Replacements in a nanobody against a methyltransferase domain-containing protein

The target was a methyltransferase domain-containing protein from Eurotiales, and the sequence modelled may have been one domain of it. The binder was a nanobody. No laboratory measurements were used; structures and binding effects alike were computational predictions. Residues were numbered sequentially along each chain shown, so the nanobody numbers follow no antibody scheme.

Target sequence: MAAPPNGRTHTKIAGTPDYDDPTFWDTKFATGRDVGEWLNSGEMLIDAVVSHLESRSATNPRVLHLGPGISKLGIKLCDEFMKRDWAGNGIVNVDFSAEAVRLGQETESKRDQSHAMGWVQANLRSWADVSRLAPFSPFDVVLDKSTSDAIATSTPVTFPLSSDASTTCPTVQEIVDKHGAIELSPVELLALHLAPLVQEGALWVTLSYSTMRFDNLSHMTQYWTVVSRTPFKAPQGETSSFAYAPEVFHWMYILQRK

Starting nanobody: EVQLVESGGGQVETGGSLRLSCQASGSTFSSYNMAWFRQRPGKEREFVATILARGSFTTYGSSVKGRFTISRDNAKSTVYLQMNSLKPEDTAVYYCYARRSSYDSWGQGTQVTVSS

Predicted structure:
């Protein structure tokens, strides 16, 4: 079963969760309720990140962690960094929820400065926000557990933008210069926004409910290659009445920056 | 490894201008994101400006936006910080920073002092 709604890209219906509303996420994090932490899938993502960094003999690796909320995935990654004498401040968490960022920063204030992870509030659909990550770039890995699923529920964006105050991502501007006015799906916009923040060979390691998350996104193919897509069965809680739960597959994608 | 040497620091009056330079040694300068950070007295090191290797995109810390300009000359392996309308609050040691995938390097810093 997928946590975010399937393929909703338009009008919000009253009474349903609005996954692209930062107020929804702020309330959820303030009450201590989490979307869920996939026990085995988190460890698989961390293994993929660490194996990549080790294979490249990284000495000061930097990881961008998209939409962590209050999950423990970033802390677990930081522990693996410390085992390898990599500084934990190489991990930068980005979330559009101000409360998630506040809670993350509060947790980091209790850690040694060299190992305190970064926390940045940013709307990943806004280049003005995303560009605030530029001082930390380039990232060696982008890590995303289901954030691309949440972003996929957002509405597409038409470029060029109508607002004079908005800044357009350089990679998006290249496409607009070539094709004129275009409409970008939320996931394609995300991929294009991430492209300037990484260099050739960087990985985007992401977990998604969808086998088609990156299908038919023709503009992103100039910047990203889907290297693998690996199915996994979603774990069932040992104490739940899972006789009634449908079997669900999740997909670990590895994309590589061109 | 890349080595970074800053120059152009010194004393200047409020409202004045300075141009900092950072010379990089190494054949891969064009692949580095370049940045300036500063450490004001009694404060933590803080971000000033960055210029990305690709696309020449620049961004600035809020306290310097509109007054400072970062630029690079890849042929000379040099990054610059043009600082205009200087204020006493800009007094700091300014550090050049270079980063590419998995590697970073810091310069030794150059002192900028802005007198009233």
């Amino acid at each position: 079963m997928a946590a975010p709604p399937n393929g909703r890209t338009h009008t919000k219906i009253a009474g349903t969760p609005d996954y692209d509303d930062p107020t929804f996420w702020d309330t959820k994090f303030a009450t201590g309720r989490d979307v869920g932490e996939w026990l085995n899938s988190g460890e698989m993502l961390i293994d993929a990140v660490v194996s990549h960094l080790e294979s490249r003999s990284a000495t000061n690796p930097r990881v961008l962690h998209l939409g962590p909320g209050i999950s423990k995935l970033g802390i677990k990654l930081c522990d693996e960094f410390m085992k390898r004498d990599w500084a934990g401040n190489g991990i930068v968490n980005v979330d559009f929820s101000a409360e998630a960022v506040r809670l993350g920063q509060e947790t980091e204030s209790k850690r040694d400065q060299s190992h305190a992870m970064g926390w940045v509030q940013a709307n990943l659909r806004s280049w003005a926000d995303v560009s605030r990550l530029a001082p930390f770039s380039p990232f060696d890995v982008v890590l995303d557990k289901s954030t691309s699923d949440a972003i996929a529920t957002s509405t597409p964006v038409t470029f060029p933008l109508s607002s004079d105050a908005s800044t357009t991502c350089p990679t998006v501007q290249e496409i607009v210069d070539k094709h004129g006015a275009i409409e970008l799906s939320p996931v394609e916009l995300l991929a294009l926004h991430l492209a300037p923040l990484v260099q050739e060979g960087a990985l985007w390691v992401t977990l998604s409910y969808s086998t088609m998350r990156f299908d038919n996104l023709s503009h992103m193919t100039q910047y990203w290659t889907v290297v693998s897509r690996t199915p996994f069965k979603a774990p069932q809680g040992e104490t739940s009445s899972f006789a009634y739960a449908p079997e669900v597959f999740h997909w670990m994608y590895i994309l590589q920056r061109k | 490894e890349v080595q970074l040497v800053e120059s152009g620091g010194g004393q200047v009056e409020t409202g004045g201008s300075l141009r900092l330079s950072c010379q990089a040694s190494g054949s891969t300068f064009s692949s580095y994101n370049m940045a300036w950070f500063r450490q004001r007295p009694g404060k933590e090191r803080e971000f000033v400006a960055t210029i990305l290797a690709r696309g020449s995109f620049t961004t600035y810390g809020s306290s310097v936006k509109g007054r400072f300009t970062i630029s690079r000359d890849n042929a000379k392996s040099t990054v610059y910080l043009q600082m205009n309308s200087l204020k006493p609050e800009d007094t700091a040691v300014y550090y050049c920073y270079a980063r590419r995938s998995s590697y970073d390097s810091w310069g030794q810093g150059t002192q900028v002092t802005v007198s009233s």

In the starting model, the nanobody's three CDRs all met the target. In CDR1, the backbone of Ser31 hydrogen-bonded to target Gln199, and the side chain of Asn33 hydrogen-bonded to target Ser137. CDR2 lay over a largely nonpolar helical surface, with Thr50 against target Ala134, Phe57 against target Trp127, Ser131 and Pro170, and Thr59 against target Pro135. CDR3 reached the target loops around Asn60 and Asp140, where Arg99 formed a salt bridge with Asp140 and Ser102 made several backbone hydrogen bonds. Each design below was compared with the baseline, meaning the best design up to that point.

1. The first design carried p.Arg99Leu/p.Ser101Trp, both in CDR3. A large predicted loss followed, and the starting design remained the baseline. Arg99 had paired with target Asp140, hydrogen-bonded to the backbone of target Asn60 and Pro138, and lain near the like-charged target Arg62. Ser101 had hydrogen-bonded to target Gln199 through both backbone and side chain. The model gave the new side chains no reliable placement. Uncharged leucine could not have restored the salt bridge, which may have contributed, but the share of each replacement was not separated.

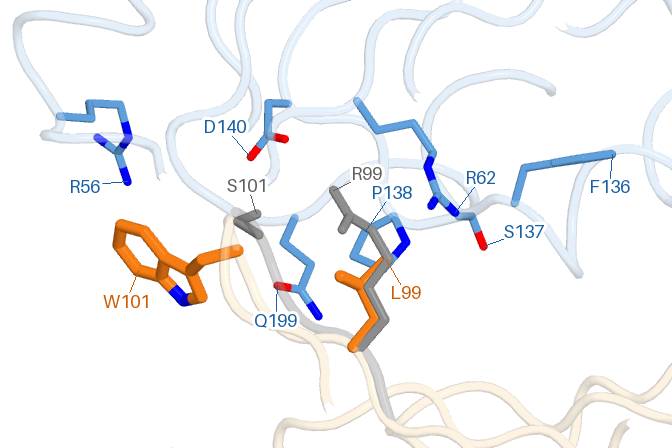
p.Arg99Leu/p.Ser101Trp laid onto the earlier design's pose, with the old side chains in gray, the new ones in orange and target residues, including Arg62, Pro138, Asp140 and Gln199, in blue. Only one of the repeated predictions is pictured each time, with dashes for its possible hydrogen bonds; the description keeps to bonds found in a majority of the models.

2. In the second design, p.Arg100Asp/p.Ser102Trp altered two other CDR3 positions. The replacements were predicted to be very harmful, so the baseline did not change. Arg100 had only grazed target Pro138 and Gln199, whereas Ser102 had rested on target Ala58, hydrogen-bonded to Asp140, and joined its backbone to the loop at Thr59 and Asn60. No dependable pose was obtained for either new residue. The contacts therefore did not show which replacement mattered more, or why.

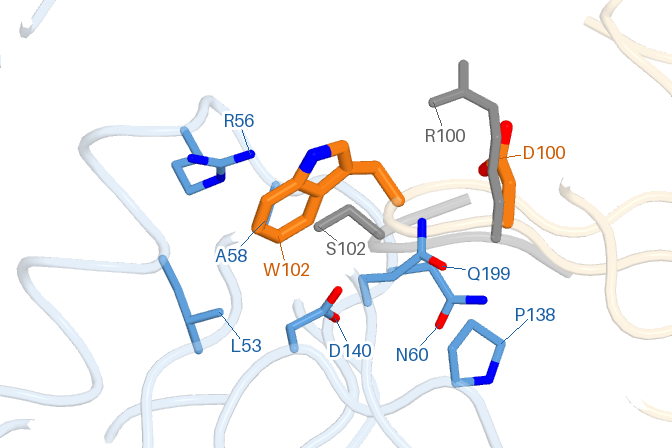
p.Arg100Asp/p.Ser102Trp, with target residues including Ala58, Asn60, Pro138, Asp140 and Gln199.

3. The third design combined p.Thr59Asn in CDR2 with p.Arg99Lys in CDR3. Its modelled interaction became much weaker, and the starting design was kept. Thr59 had sat against target Pro135, a nonpolar neighbour that offers little to the more polar asparagine; this may have added to the loss. Lysine preserved the positive charge of Arg99, yet its position, like that of Asn59, could not be modelled with confidence. Keeping the charge was thus not enough in this pairing, although the effect of lysine alone remained unknown.

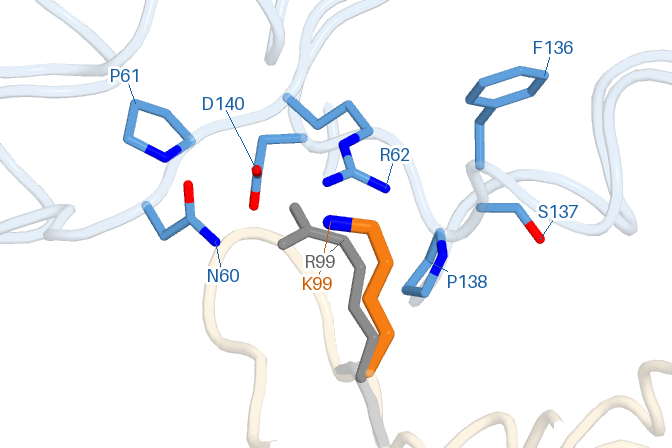
p.Arg99Lys laid onto the earlier design's pose, with target residues including Asn60, Arg62, Pro138 and Asp140.

4. Next came p.Thr50Val/p.Arg99Asp, in CDR2 and CDR3 respectively. The design suffered a large predicted loss, leaving the baseline as it was. Thr50 had touched target Ala134, and Arg99 had held the salt bridge with target Asp140. Neither new side chain received a trustworthy position. Aspartate would have brought a negative charge towards negatively charged Asp140, so repulsion was a plausible contributor, though the valine had not been tested separately.

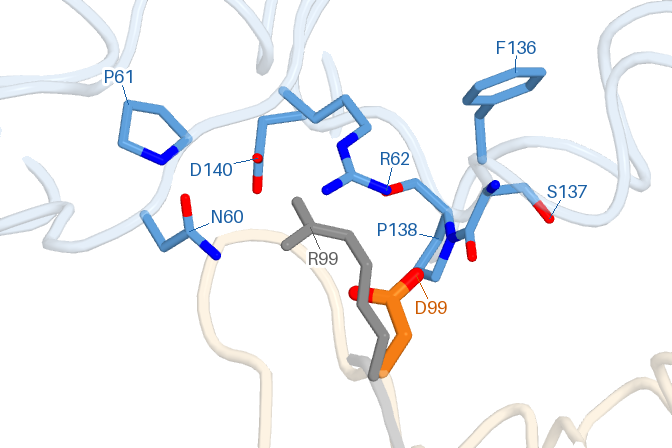
p.Arg99Asp laid onto the earlier design's pose, with target residues including Asn60, Arg62, Pro138 and Asp140.

5. The fifth design contained a single CDR3 replacement, p.Arg100Lys. It was predicted to be strongly harmful, and the starting design stayed in place. Here the result belonged to one position, but the contacts did not account for it: Arg100 had made only slight contact with target Pro138 and Gln199, and lysine kept its positive charge. The model no longer placed the new residue convincingly. The arginine therefore appeared to matter for a reason the visible interface did not reveal.

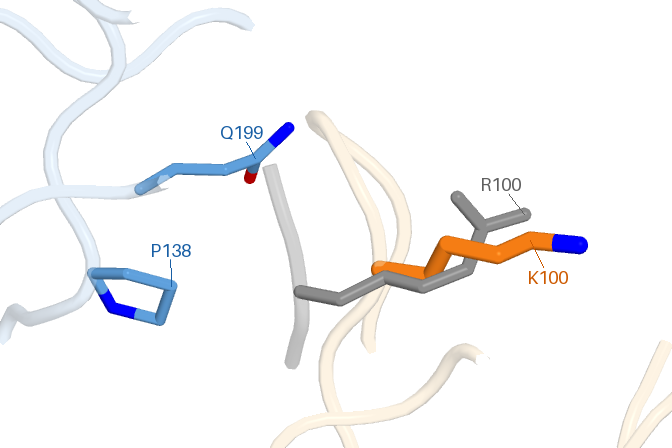
p.Arg100Lys, with target residues Pro138 and Gln199.

6. A single CDR3 replacement, p.Ser102Gln, defined the sixth design. This brought a predicted loss, smaller than those before it, and was not carried forward. Gln102 still touched target Ala58 and hydrogen-bonded to Asp140, and its side chain reached the backbone of target Thr59 and Asn60. The earlier hydrogen bonds from the backbone of residue 102, however, were gone. Nearby, Arg99 lost its salt bridge with target Asp140, while Asp104 gained one with target Arg62. The weakened hold of Arg99 on its oppositely charged partner probably outweighed the new contacts.

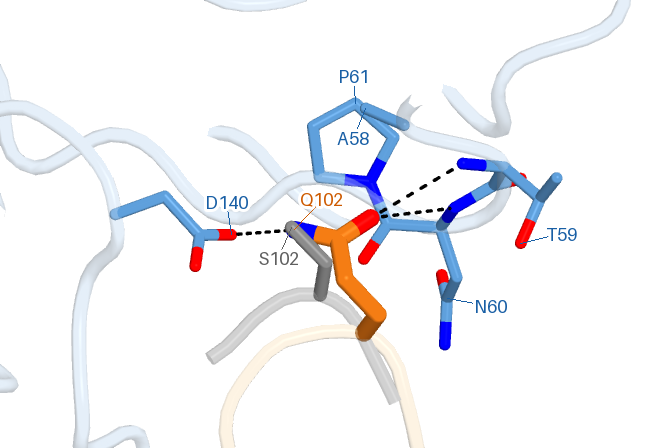
p.Ser102Gln, with target residues Ala58, Thr59, Asn60, Pro61 and Asp140.

7. The seventh design joined p.Ser31Asp in CDR1 to p.Gly55Tyr in CDR2. A predicted gain resulted, and both replacements entered the new baseline. Asp31 kept the backbone hydrogen bond to target Gln199 that Ser31 had made. Gly55, without a side chain, had made no steady contact; Tyr55 lay against target Pro170, Thr171, Glu174 and Pro196 and hydrogen-bonded to Arg257. An aromatic ring suited this partly nonpolar surface, which probably helped, but the two replacements were never tested apart.

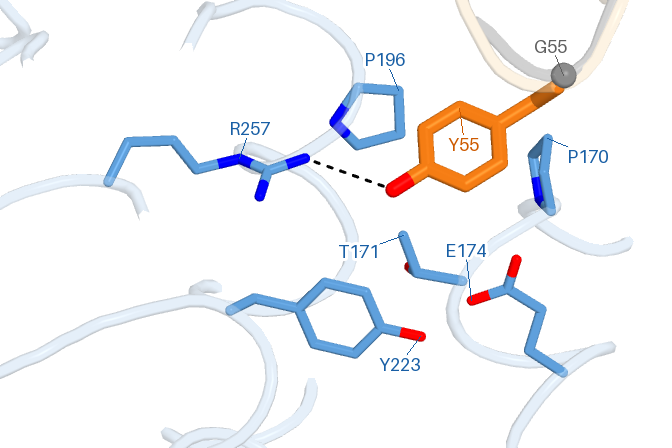
p.Gly55Tyr, with target residues Pro170, Thr171, Glu174, Pro196, Tyr223 and Arg257.

8. Two CDR2 positions changed in the eighth design, p.Leu52Phe/p.Thr59Phe. Together they caused a large predicted loss, and the Asp31/Tyr55 baseline was retained. Phe52 kept the contact of Leu52 with target Pro196 and added Ala134. Phe59 gave up target Pro135 for Trp127, Ser131 and Ala134. Meanwhile binder Asn33 lost its hydrogen bonds to target Ser137, and Thr50 left Ala134. The bulk of the added rings may have disturbed these neighbours, so that new nonpolar contact did not compensate.

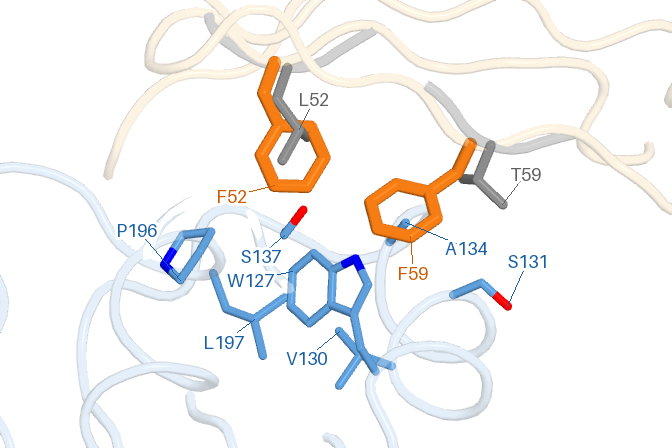
p.Leu52Phe/p.Thr59Phe, with target residues including Trp127, Ser131, Ala134 and Pro196.

9. The ninth design changed adjacent CDR2 residues, p.Arg54Lys/p.Tyr55Phe. The modelled interaction grew stronger, and both replacements were carried forward. Arg54 had lain near target Arg257, a residue of like charge; Lys54 instead formed a salt bridge with target Glu200. Phe55 lost the hydrogen bond of Tyr55 to Arg257 and its contact with Glu174, but stayed against Pro170, Thr171 and Pro196 and added Tyr223. Exchanging a like-charge encounter for an opposite-charge one plausibly helped, although the pair did not reveal the contribution of each residue.

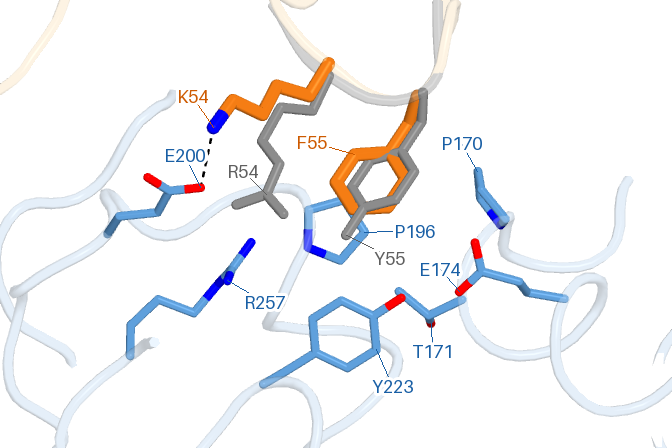
p.Arg54Lys/p.Tyr55Phe, with target residues including Pro170, Pro196, Glu200, Tyr223 and Arg257.

10. The tenth design revisited CDR3 with p.Ser102Tyr alone. It was predicted to be helpful, and Tyr102 joined the baseline. Ser102 had lain on target Ala58 and bonded through its backbone to Thr59, Asn60 and Asp140. Tyr102 preserved those backbone links, while its side chain spread over target Leu53, Arg56, Ala58 and Asp140 and hydrogen-bonded to His52 and Arg56. Tyrosine offers both an aromatic ring and a polar hydroxyl, a likely match for this mixed surface. As the only replacement, it could be credited with the gain.

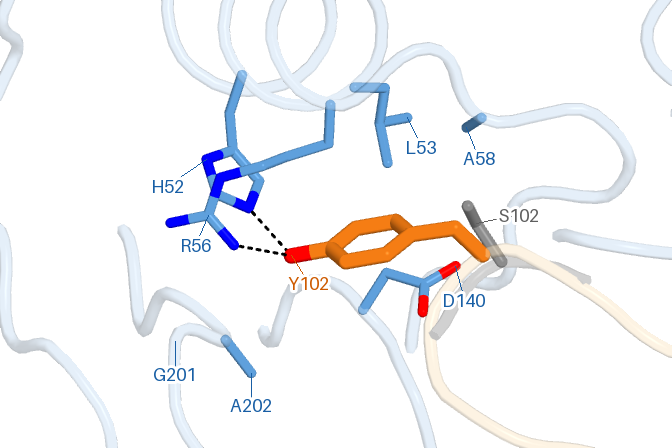
p.Ser102Tyr, with target residues including His52, Leu53, Arg56, Ala58 and Asp140.

11. The eleventh design paired p.Leu52Met in CDR2 with p.Tyr102Asn in CDR3. The outcome was a predicted loss, and neither replacement was kept. Met52 settled against target Ala134 and Pro196, which Leu52 had only brushed. Asn102 retained target Ala58, Asp140 and some backbone bonding, but lost the hydrogen bonds to His52 and Arg56 and the contact with Leu53. Contacts elsewhere also disappeared, including that of Phe55 with target Tyr223. The smaller, non-aromatic asparagine probably covered the helix less well, though methionine was not excluded as a cause.

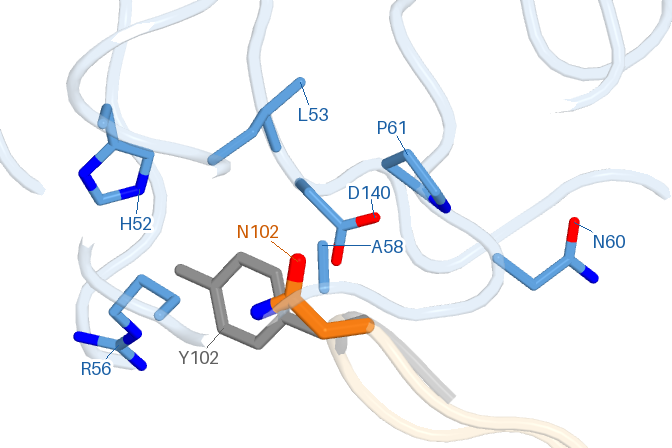
p.Tyr102Asn, with target residues including His52, Leu53, Arg56, Ala58 and Asp140.

12. With p.Phe55Gly/p.Tyr102Ser, the twelfth design altered CDR2 and CDR3 together. These replacements were predicted to be harmful, and the baseline still carried Phe55 and Tyr102. Gly55 no longer made steady contact with the target, abandoning Pro170, Thr171, Pro196 and Tyr223. Ser102 regained a hydrogen bond to target Asp140 but lost the reach of tyrosine to His52, Leu53 and Arg56. The loss of aromatic surface at both sites offered a reasonable explanation. Design 10 had already isolated the benefit of tyrosine over serine; the glycine's share remained uncertain.

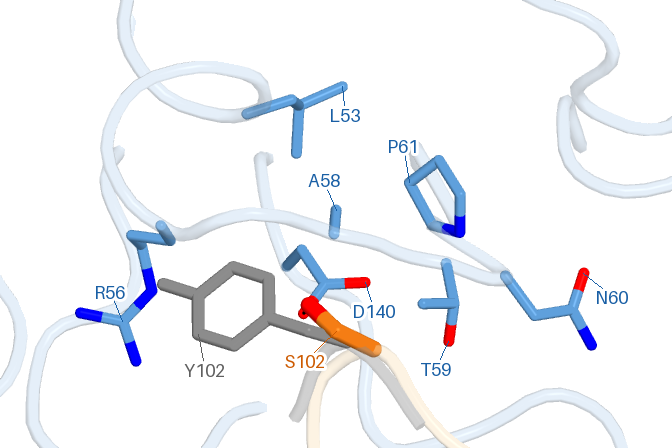
p.Tyr102Ser, with target residues including Leu53, Arg56, Ala58, Asn60 and Asp140.

13. The thirteenth design exchanged CDR2 side chains through p.Phe57Ile/p.Thr59Leu. The prediction was essentially unchanged, and the baseline was left alone. Ile57 kept the contacts of Phe57 with target Trp127 and Pro170, giving up Ser131 for Pro196. Leu59 still met target Pro135 and added Arg132. Both new side chains were nonpolar and remained on a largely nonpolar surface, which probably explained why the pair was tolerated.

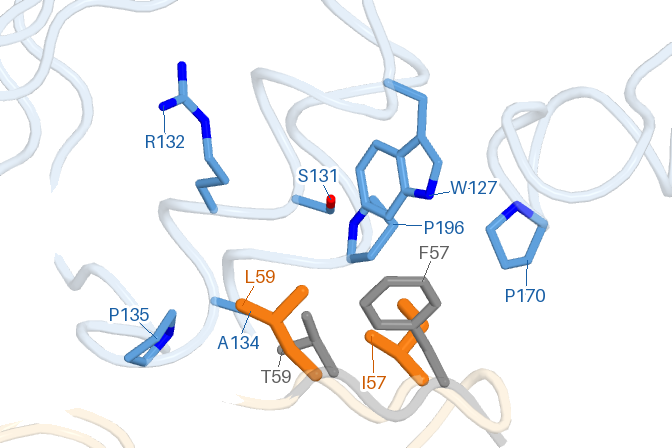
p.Phe57Ile/p.Thr59Leu, with target residues including Trp127, Ser131, Arg132, Pro135, Pro170 and Pro196.

14. In CDR3, the fourteenth design introduced p.Ser101Arg/p.Tyr103Phe. A predicted loss followed, so neither replacement advanced. Arg101 kept the backbone hydrogen bond to target Gln199, but its side chain bonded to the backbone of Glu200 instead of to Gln199. Phe103 rested on target Thr59, where Tyr103 had made only light contact with Thr59 and Asn60. These modest changes did not clearly explain the loss, nor did they assign it to one position.

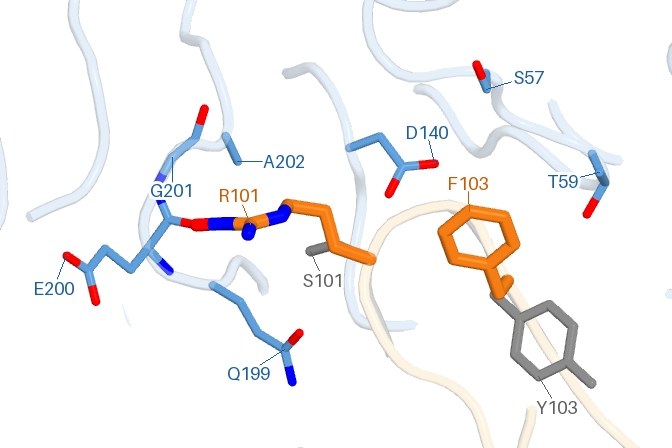
p.Ser101Arg/p.Tyr103Phe, with target residues including Thr59, Asp140, Gln199 and Glu200.

15. The fifteenth design tested p.Asp104Ser by itself, near the end of CDR3. It was predicted to be harmless, giving no improvement to carry forward. Asp104 had formed a salt bridge with target Arg62 and had both touched and hydrogen-bonded to Asn60. Ser104 kept the hydrogen bond to Asn60 but, being uncharged, could not pair with Arg62. That salt bridge therefore seemed to add little to the predicted binding.

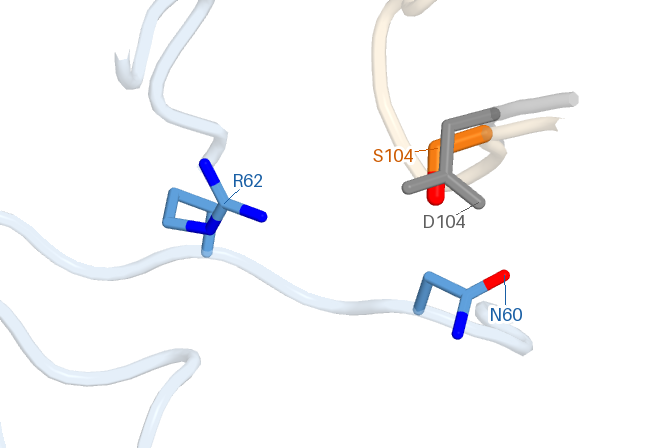
p.Asp104Ser, with target residues Asn60 and Arg62.

16. Neighbouring CDR3 tyrosines were replaced in the sixteenth design, p.Tyr102His/p.Tyr103His. The modelled interaction weakened, and both tyrosines stayed in the baseline. His102 still lay against target Arg56, Ala58 and Asp140, with backbone bonds to the nearby loop, but no longer hydrogen-bonded to His52 or Arg56 or touched Leu53. His103 made only faint contact with target Asn60, much as Tyr103 had done. The smaller ring at position 102 probably filled the site less well, although the histidines were not tested separately.

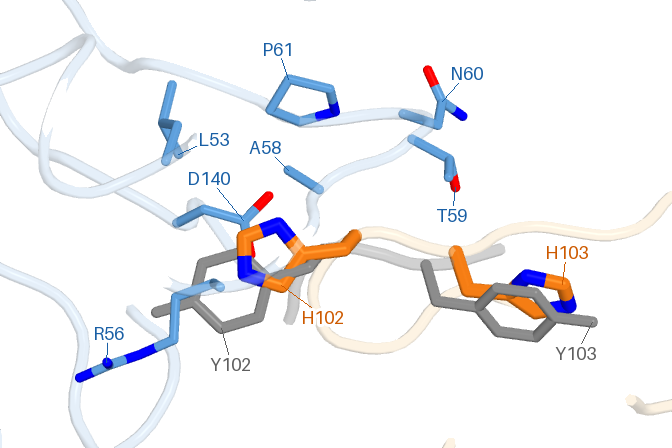
p.Tyr102His/p.Tyr103His, with target residues including Leu53, Arg56, Ala58, Asn60 and Asp140.

17. The seventeenth design combined p.Ala53Pro in CDR2 with p.Tyr102Ser in CDR3. It showed a large predicted loss, and the baseline stood. Ser102 again gave up the contacts of tyrosine with target His52, Leu53 and Arg56, while bonding to Asp140. Pro53, like Ala53, made only marginal contact with target Gln199. Asp104 also lost its salt bridge with Arg62. Losing the aromatic side chain at position 102 probably accounted for part of the result, but the contacts did not explain why it was so severe.

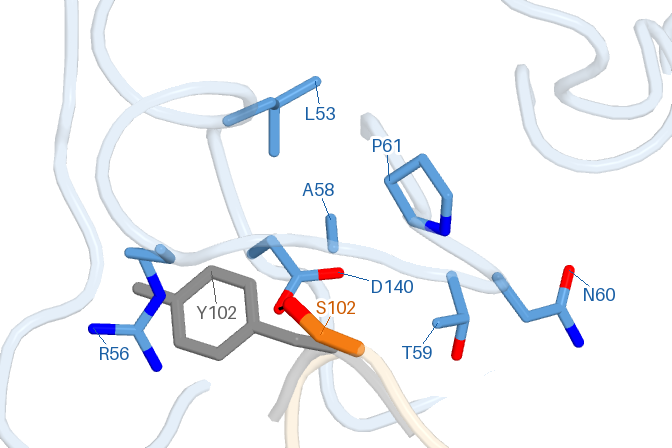
p.Tyr102Ser, with target residues including Leu53, Arg56, Ala58, Asn60 and Asp140.

The best design overall was therefore the tenth, which carried p.Ser31Asp/p.Arg54Lys/p.Gly55Phe/p.Ser102Tyr relative to the start. Its predicted gain over the starting nanobody was large, and its interface was modelled with confidence. Phe55 and Tyr102 supplied much of the new contact; the salt bridge between Lys54 and target Glu200, seen when lysine was introduced, was absent from the final set of contacts.

Final nanobody: EVQLVESGGGQVETGGSLRLSCQASGSTFSDYNMAWFRQRPGKEREFVATILAKFSFTTYGSSVKGRFTISRDNAKSTVYLQMNSLKPEDTAVYYCYARRSYYDSWGQGTQVTVSS

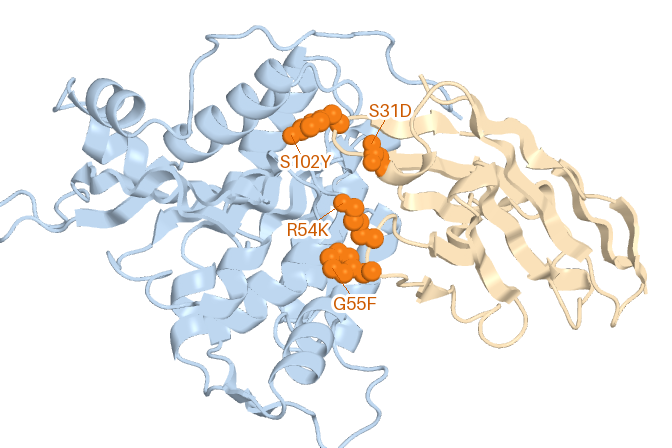
The whole final complex, with the target in pale blue, the nanobody in pale orange and the side chains that differ from the start shown as orange spheres.

Taken together, the predictions favored a binder that placed aromatic side chains at two sites. Position 102 carried the clearest lesson: tyrosine, able both to cover target Leu53, Arg56 and Ala58 and to hydrogen-bond, was predicted to outperform serine in a single replacement. Glutamine was worse than serine, and tryptophan, asparagine and histidine appeared only in losing combinations. At position 55, a large aromatic residue suited target Pro170, Thr171, Pro196 and Tyr223, although tyrosine, phenylalanine and the return to glycine were all tested with companions.

Positive charge deserved care. Arg99 faced target Asp140, and leucine, lysine and aspartate there all accompanied large predicted losses, always beside a second replacement. Arg100 was best left alone, since even lysine by itself was strongly disfavored, for no visible reason. Near target Arg257, lysine at position 54 was acceptable within a favorable pair.

Elsewhere, the predictions favored nonpolar contact from positions 57 and 59, where isoleucine and leucine were tolerated together; asparagine or phenylalanine at 59 occurred only in strongly losing pairs. Leu52 and Ser101 were safer kept, as their replacements appeared only in losing designs, while Asp104 could become serine with little predicted effect. The main things to avoid were giving up the aromatic side chain at 102, disturbing Arg99 or Arg100, and adding bulk to CDR2 at the expense of the hydrogen bonds between Asn33 and target Ser137.